# Mutations in a minibinder against Thermotogota NAD kinase

The target is NAD kinase from Thermotogota.

Target sequence: MIVLKAVVFFNSNRLTSLDMESIERTLRDYDIELIICSDRRSCSSETFDVVMTFGGDGTVLKAVPYALESSVPILSFKVGSVGFLSAFELHQINEALTAFRNSGLTADKRRLLQINTGFGIEYALNDFVLERSRPSRTISLGVEIEGFSPYNIAGDGIIISTPTGSTAYNLAAGGAIIDPISEVYQVTPLSPHNPYVGSVVVSATRSTTVRILDDRGYSIDCYIDGSLCREFRKGARINVSLSKKTITLLRPREFDFVGVMKKKLAFGGRLKDDIQKR

Starting binder sequence: MYPPFYTYADAMDDLDEIADAQVEEVQRSGLGEREKGEVTRQILLAKYRLQRQAGREYIEQARRAQ

Predicted starting complex, target first:
């Protein structure tokens, strides 16, 4: 049996050293060597076959750049019920590793957002966010979707979301839910003062340029998948598009999008099987 | 308050769990369905704001330790 290598991310707040040792022993029983990377630079010199996460969707998002750089899938485990990105509960680890070794897992491929900051290219599984750093001042952004007249946002900022991210910050900010395999992305204003500015769903064939028109004297924070990547000032231009690059989430079966929406978002109101009396 | 070894991903996961519990509580409440939807949206907005705040505080602590 070939020994496979896994770069592993743990949620250190929810897992003890004994839990981590138990997970490592379990991986070894399936001929999988555990690797811990302290950063992307040290990780890029490693050869591995899969990224594994033991945490929640936040831990999965942290792992995306590592899996993308090495072109390997993500196999994710969560303590508690699974979210939109995580695929297995921790107690299912033997079932998951058996299926992994036998090529029995479903590949759920998700297109990434490509963000060109002028300082390099970044990728997001969920979203790109520009947001004011100070709560007291409305900022002004220009938005130009390729092929259309530009428009402005006066508010807290802007979210540009993949279909995968449509149920995350985008939804909370008033954007639409989008089937994860759709060939679109979404541009959602954050707390706009103009009541007629809303979300725009954009073809994957178009890019969007965001310009900072007025920063009100303070930096504008750029978040990629929730992580602060850079600060910008007035005059910055950021180009965003839906990349043909994908990340693969390994799952036991086809993703039940609506099932997770019911659990995580209370979609449709009642999570129990009954609006009729039970 | 988060300890210094508390990573940003840990904060995201913890706040997700707190919001999940709050959403469940709203769904079990006596509120009307429209109001449940609006309160749920506000819980999610607050979650994302707190996740960003935690991320900024973690990065600032790491910069000072350098």

All structures and outcomes here are computed rather than measured, so real binding may differ.

## Asp20Val and Gln27His

Asp20Val and Gln27His, in the binder's first helix, together leave predicted binding unchanged. Valine gives up the salt bridge to target Lys264, while histidine rests against target Ala266 as glutamine does. Binder Glu17 gains hydrogen bonds to target Ser81, which may offset the loss. The starting sequence remains the working design.

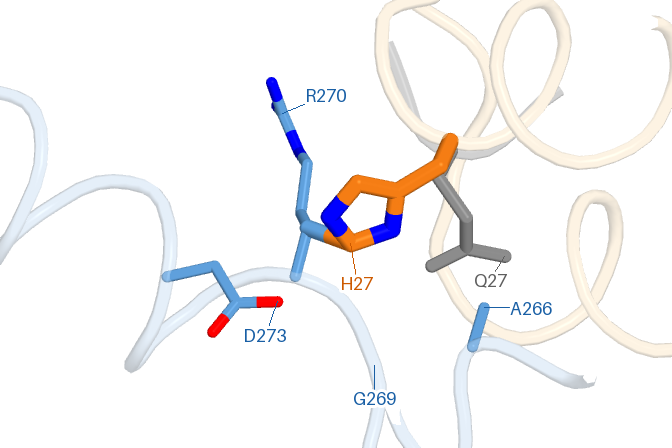
Gln27His, with the old side chain in gray, the new one in orange, and target Ala266, Gly269, Arg270 and Asp273 in blue. Dashes in these pictures mark polar contacts in a single prediction; the text counts only contacts that most of the models share.

## Tyr48Phe

Tyr48Phe, in the second helix, is predicted to be tolerated but is not kept. The ring still lies against target Ala168, Tyr169 and Ala172. Removing the hydroxyl eliminates a hydrogen bond to the backbone of target Tyr169, which therefore seems dispensable.

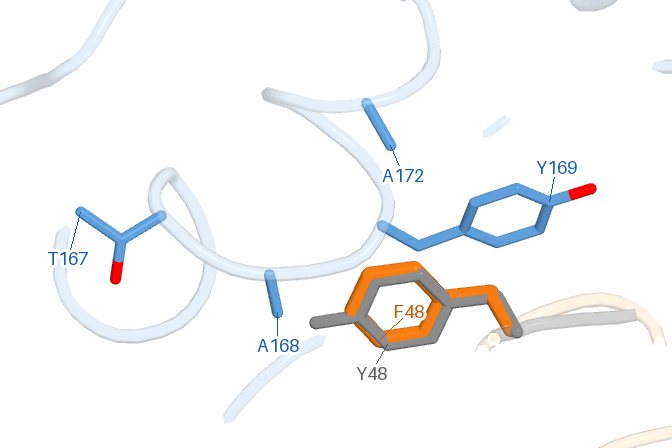
Tyr48Phe beside target Ala168, Tyr169 and Ala172.

## Ala9Glu and Asp14Ser

With Ala9Glu and Asp14Ser in the first helix, predicted binding is unchanged. Glutamate keeps alanine's contact with target Lys62, but serine loses a hydrogen bond to target Asn13 and a salt bridge to target Arg14. Binder Glu17 now pairs with that arginine, perhaps compensating. Neither mutation is retained.

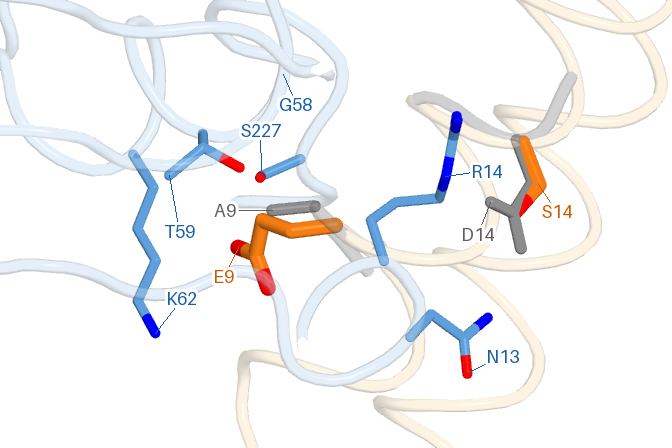
Ala9Glu and Asp14Ser with target Asn13, Arg14, Thr59 and Lys62.

## Leu45Tyr and Arg56Asn

The candidate carrying Leu45Tyr and Arg56Asn in the second helix is about as likely to bind as the working design, by the model. Tyrosine extends leucine's contact with target Ala172 to Tyr169 and Ala173, and hydrogen-bonds to target Ser191. Asparagine trades a salt bridge to target Asp221 for a hydrogen bond to target Tyr223. Gains and losses may cancel, and the pair is set aside.

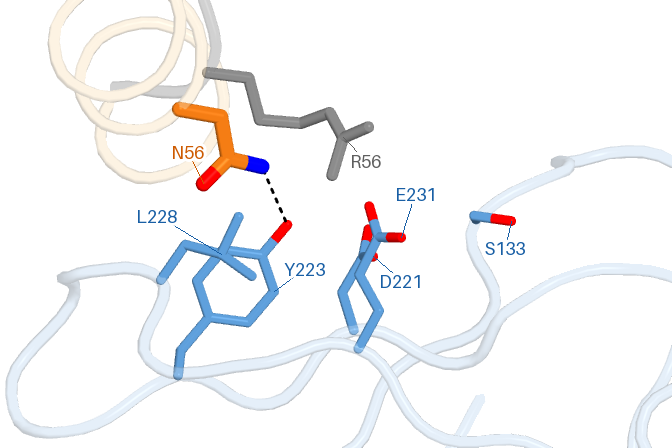
Arg56Asn near target Asp221, Tyr223 and Leu228.

## Tyr48Gln

Tyr48Gln makes no appreciable difference to predicted binding and is not adopted. Glutamine still touches target Tyr169 but loses the backbone hydrogen bond and the contacts with target Ala168 and Ala172. Even the aromatic ring thus appears optional in this background.

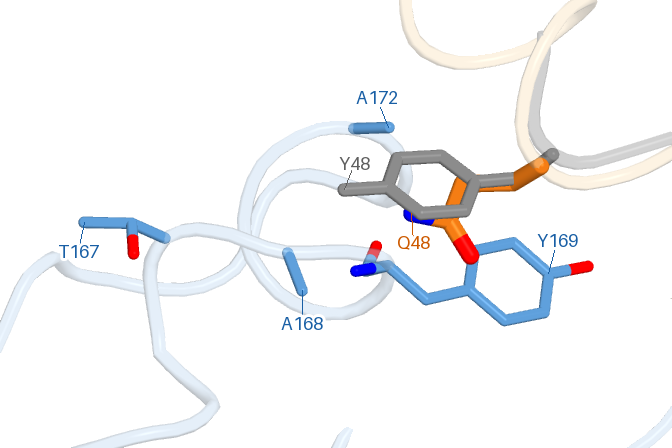
Tyr48Gln beside target Ala168, Tyr169 and Ala172.

## Phe5Tyr

Phe5Tyr, in the binder's N-terminal loop, is predicted to be neutral. Phenylalanine only grazes target Ser12, whereas tyrosine hydrogen-bonds to it through its backbone. Binder Asp10 loses its own bond to that serine, suggesting an even exchange, and the working design stands.

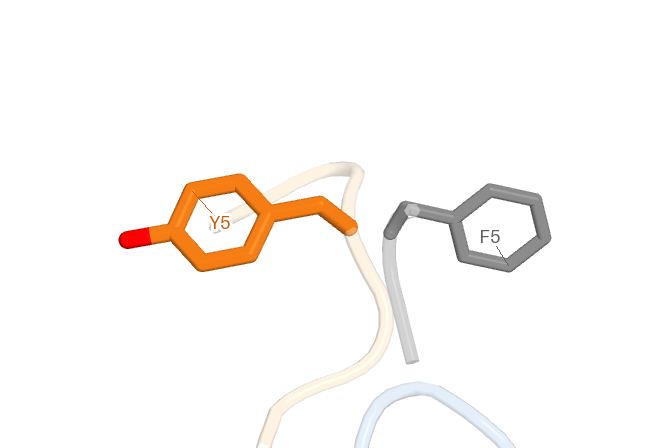
Phe5Tyr, with no target residue close enough to be drawn.

## Arg34Ala

Predicted binding is unchanged by Arg34Ala in the second helix, and arginine stays. Neither residue makes lasting contact with the target. Binder Glu17 loses its salt bridge to target Lys78 at no evident cost.

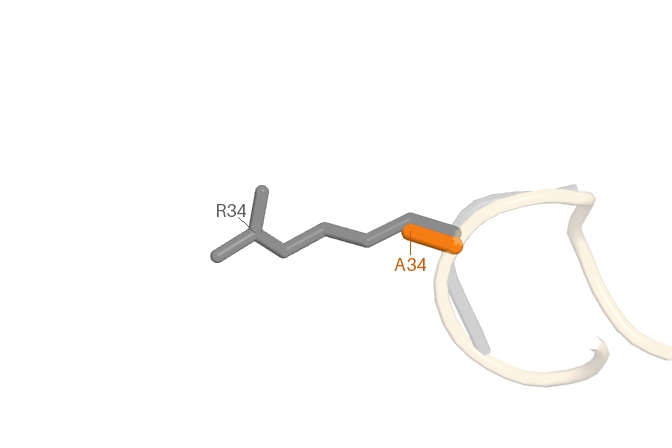
Arg34Ala, with no target residue within drawing range.

## Asp13Gln

Asp13Gln, in the first helix, is predicted to be damaging and is rejected. Aspartate hydrogen-bonds to target Asn11 and Thr59 and to the backbone of target Gly56, Gly58 and Thr59. A short carboxylate suits such a cluster of backbone amides, and longer, neutral glutamine probably cannot replace it. The model cannot place this candidate reliably, so its contacts are unknown.

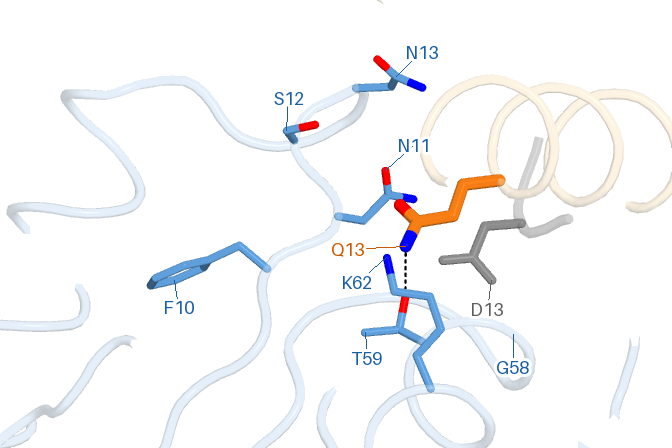
Asp13Gln with target Asn11, Gly58 and Thr59.

## Gln27Tyr

The Gln27Tyr candidate is predicted to bind about as well as the working design and is not carried forward. The larger side chain reaches beyond target Ala266 to Gly269 and Arg270, while binder Tyr48 loses its hydrogen bond to the target backbone. The extra contact brings no apparent net benefit.

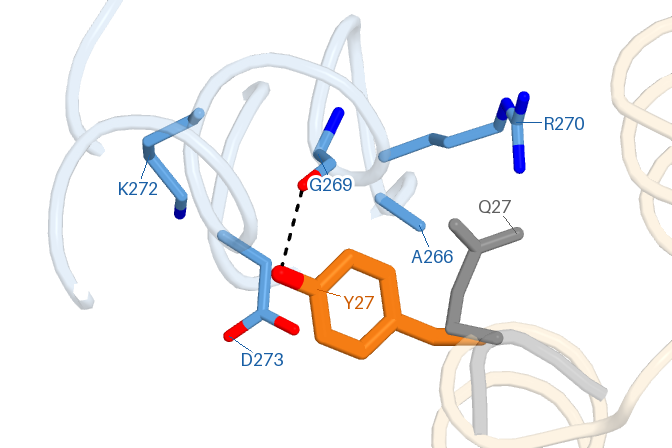
Gln27Tyr alongside target Ala266, Gly269 and Arg270.

## Arg52His

With Arg52His in the second helix, predicted binding is greatly improved, and this candidate becomes the working design. Arginine forms a salt bridge with target Glu131 and lies against target Tyr169 and Tyr223. Histidine keeps both tyrosine contacts, hydrogen-bonds to the glutamate, and also meets target Val129 and Gly226. A compact, polar ring plausibly fits this partly aromatic pocket better than a long, flexible chain.

Neighbouring residues may contribute as well. Binder Leu45 now touches target Tyr169, and binder Arg49 gains a salt bridge to target Asp156 and a hydrogen bond to target Ser191.

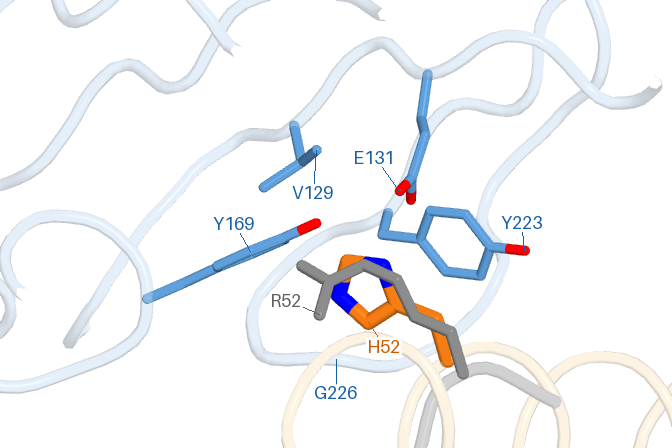
Arg52His among target Val129, Glu131, Tyr169, Tyr223 and Gly226.

## Asp20Ile

Asp20Ile is predicted to be tolerated in the new working design, though it is not kept. Isoleucine stays against target Lys264 but loses the salt bridge to it and a hydrogen bond to target Ser81. Binder Asp16 takes over the pairing with the lysine, which may cushion the change.

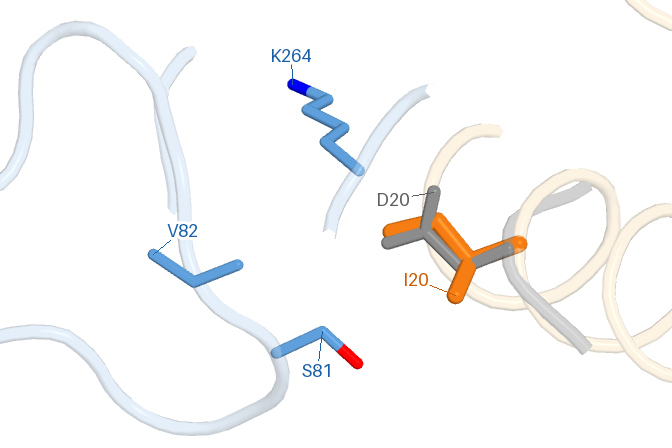
Asp20Ile near target Ser81, Val82 and Lys264.

## Tyr8Asn and Val23Ile

Tyr8Asn and Val23Ile, both in the first helix, make the design more likely to bind, by the model, and both are carried forward. Where tyrosine leans on target Ser227, asparagine forms a hydrogen bond, and binder Met12 gains contact with target Gly226. Position 23 only brushes target Lys264 and Ala266 with either side chain. A small polar residue may suit the target loop near binder position 8, but neither mutation is tested alone, so the gain belongs to the pair.

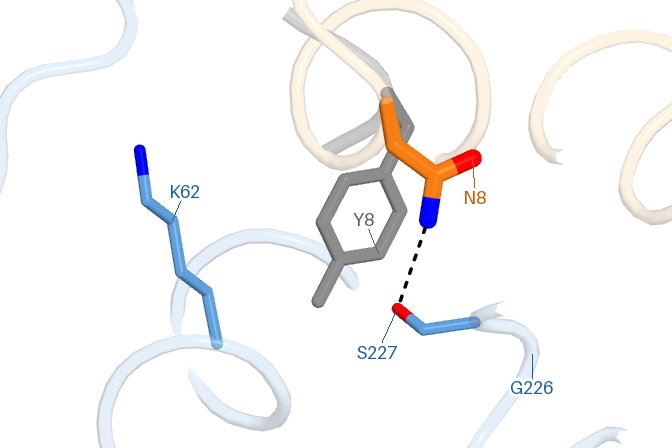
Tyr8Asn with target Lys62, Gly226 and Ser227.

## Phe5Gly

Phe5Gly leaves predicted binding where it is and is not adopted. Phenylalanine has no stable target contact in this background, while the glycine backbone hydrogen-bonds to target Ser12. Binder Asp10 also gains a bond to that serine's backbone. As with tyrosine, the side chain here seems to matter little.

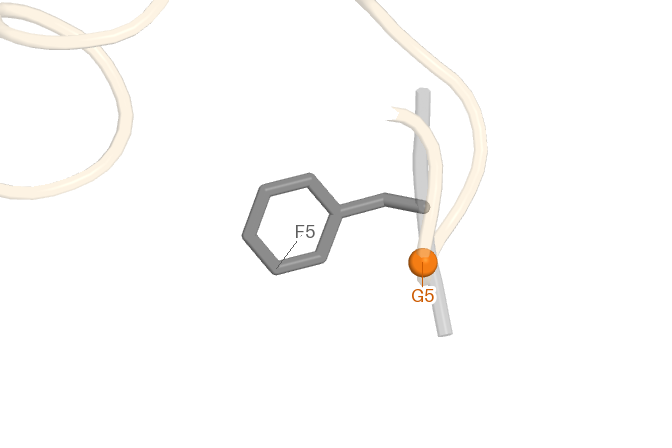
Phe5Gly, with no target residue near enough to show.

## Pro3Gln

Pro3Gln, in the N-terminal loop, is predicted to be neutral, so proline remains. Glutamine adds a hydrogen bond to target Lys62 where proline has no persistent contact. A bond made from a flexible terminus may be worth little.

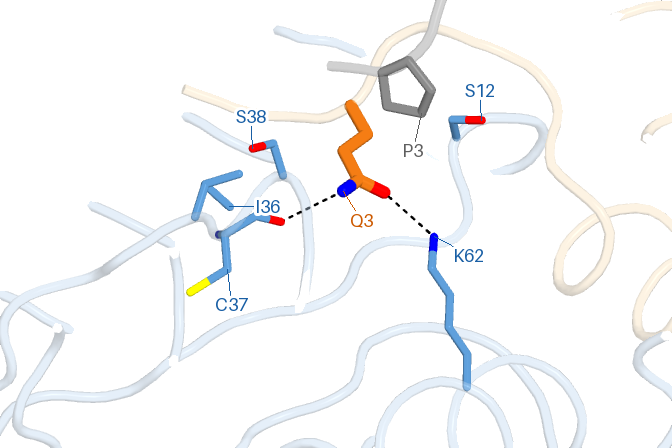
Pro3Gln near target Ser12, Ser38 and Lys62.

## Tyr58Leu

Tyr58Leu, in the second helix, is predicted to be advantageous and joins the working design. Neither residue steadily touches the target, and the only interface change is a lost hydrogen bond between the backbone of binder His52 and target Tyr223. The contacts do not explain the gain, although leucine's high helix propensity might help the binder's own fold.

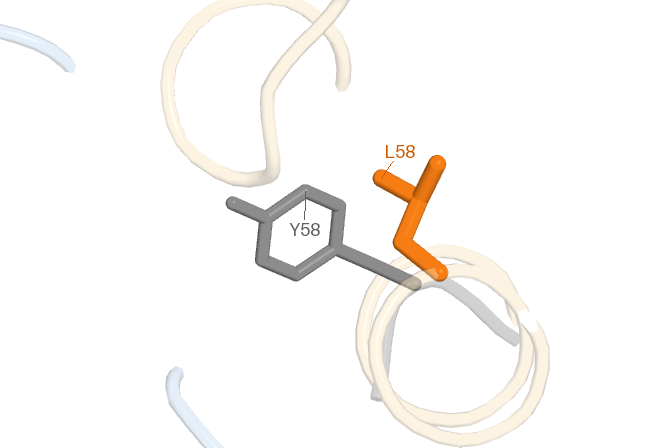
Tyr58Leu, with no target residue close enough to appear.

## Asp20Met and His52Val

The candidate combining Asp20Met and His52Val is predicted to bind far worse and is discarded. Methionine touches target Ser81 and Lys264 without a salt bridge. Valine retains only target Tyr223, losing target Val129, Tyr169 and Gly226 along with the hydrogen bond to Glu131. Since other hydrophobic residues are tolerated at position 20, the loss of histidine is the likelier cause, though the pair does not isolate it.

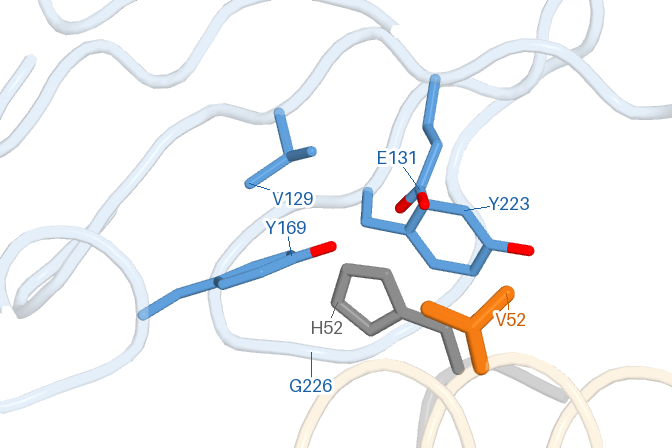
His52Val among target Val129, Glu131, Tyr169, Tyr223 and Gly226.

## Ala9Ile

Predicted binding is reduced by Ala9Ile, and alanine is retained. Isoleucine touches target Thr59 as well as Lys62, but binder Tyr6 loses contact with target Asn13, and binder Glu17 and Glu24 lose salt bridges to target Lys78 and Arg270, respectively. Flexible glutamate is tolerated here alongside Asp14Ser, so branching close to the backbone may be what unsettles the helix's fit.

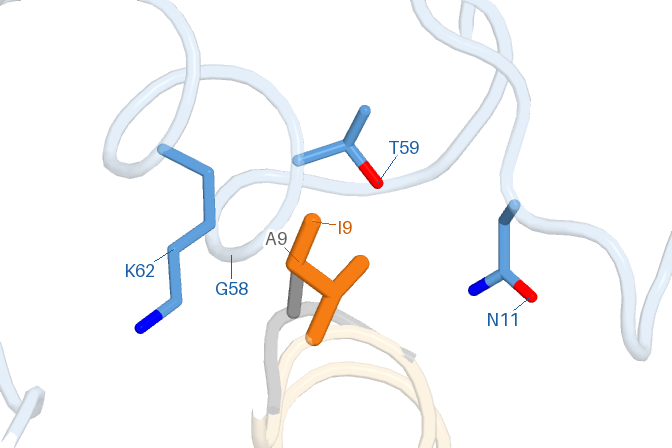
Ala9Ile beside target Asn11, Gly58, Thr59 and Lys62.

## The design with Tyr8Asn, Val23Ile, Arg52His and Tyr58Leu

The best design overall carries these four mutations. It is predicted to bind far better than the starting sequence, and its interface is modelled with confidence.

Final binder sequence: MYPPFYTNADAMDDLDEIADAQIEEVQRSGLGEREKGEVTRQILLAKYRLQHQAGRELIEQARRAQ

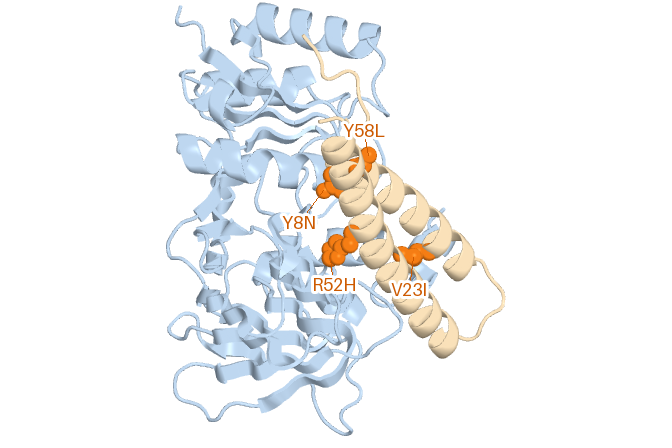
The whole final complex, with the target in pale blue, the binder in pale orange, and side chains that differ from the start as orange spheres.

The predictions favor a binder anchored at two positions. Position 13 suits aspartate, whose short carboxylate engages the target backbone around Gly56 to Thr59. Position 52 suits histidine, which lies against target Tyr169 and Tyr223 while hydrogen-bonding to Glu131. Around these anchors, acidic residues on the first helix meet target Arg14, Lys78, Lys264 and Arg270, and binder Arg49 and Arg56 meet target Asp156 and Asp221, although several of these salt bridges appear individually expendable.

The model also prefers asparagine at position 8 together with isoleucine at 23, and leucine at 58, away from the interface. Binder positions 3, 5, 20, 27, 34 and 48 accept substitutions without predicted gain. The changes to avoid, by these predictions, are a longer, neutral side chain at 13, a bulky β-branched one at 9, and a return to arginine or, probably, a small aliphatic residue at 52.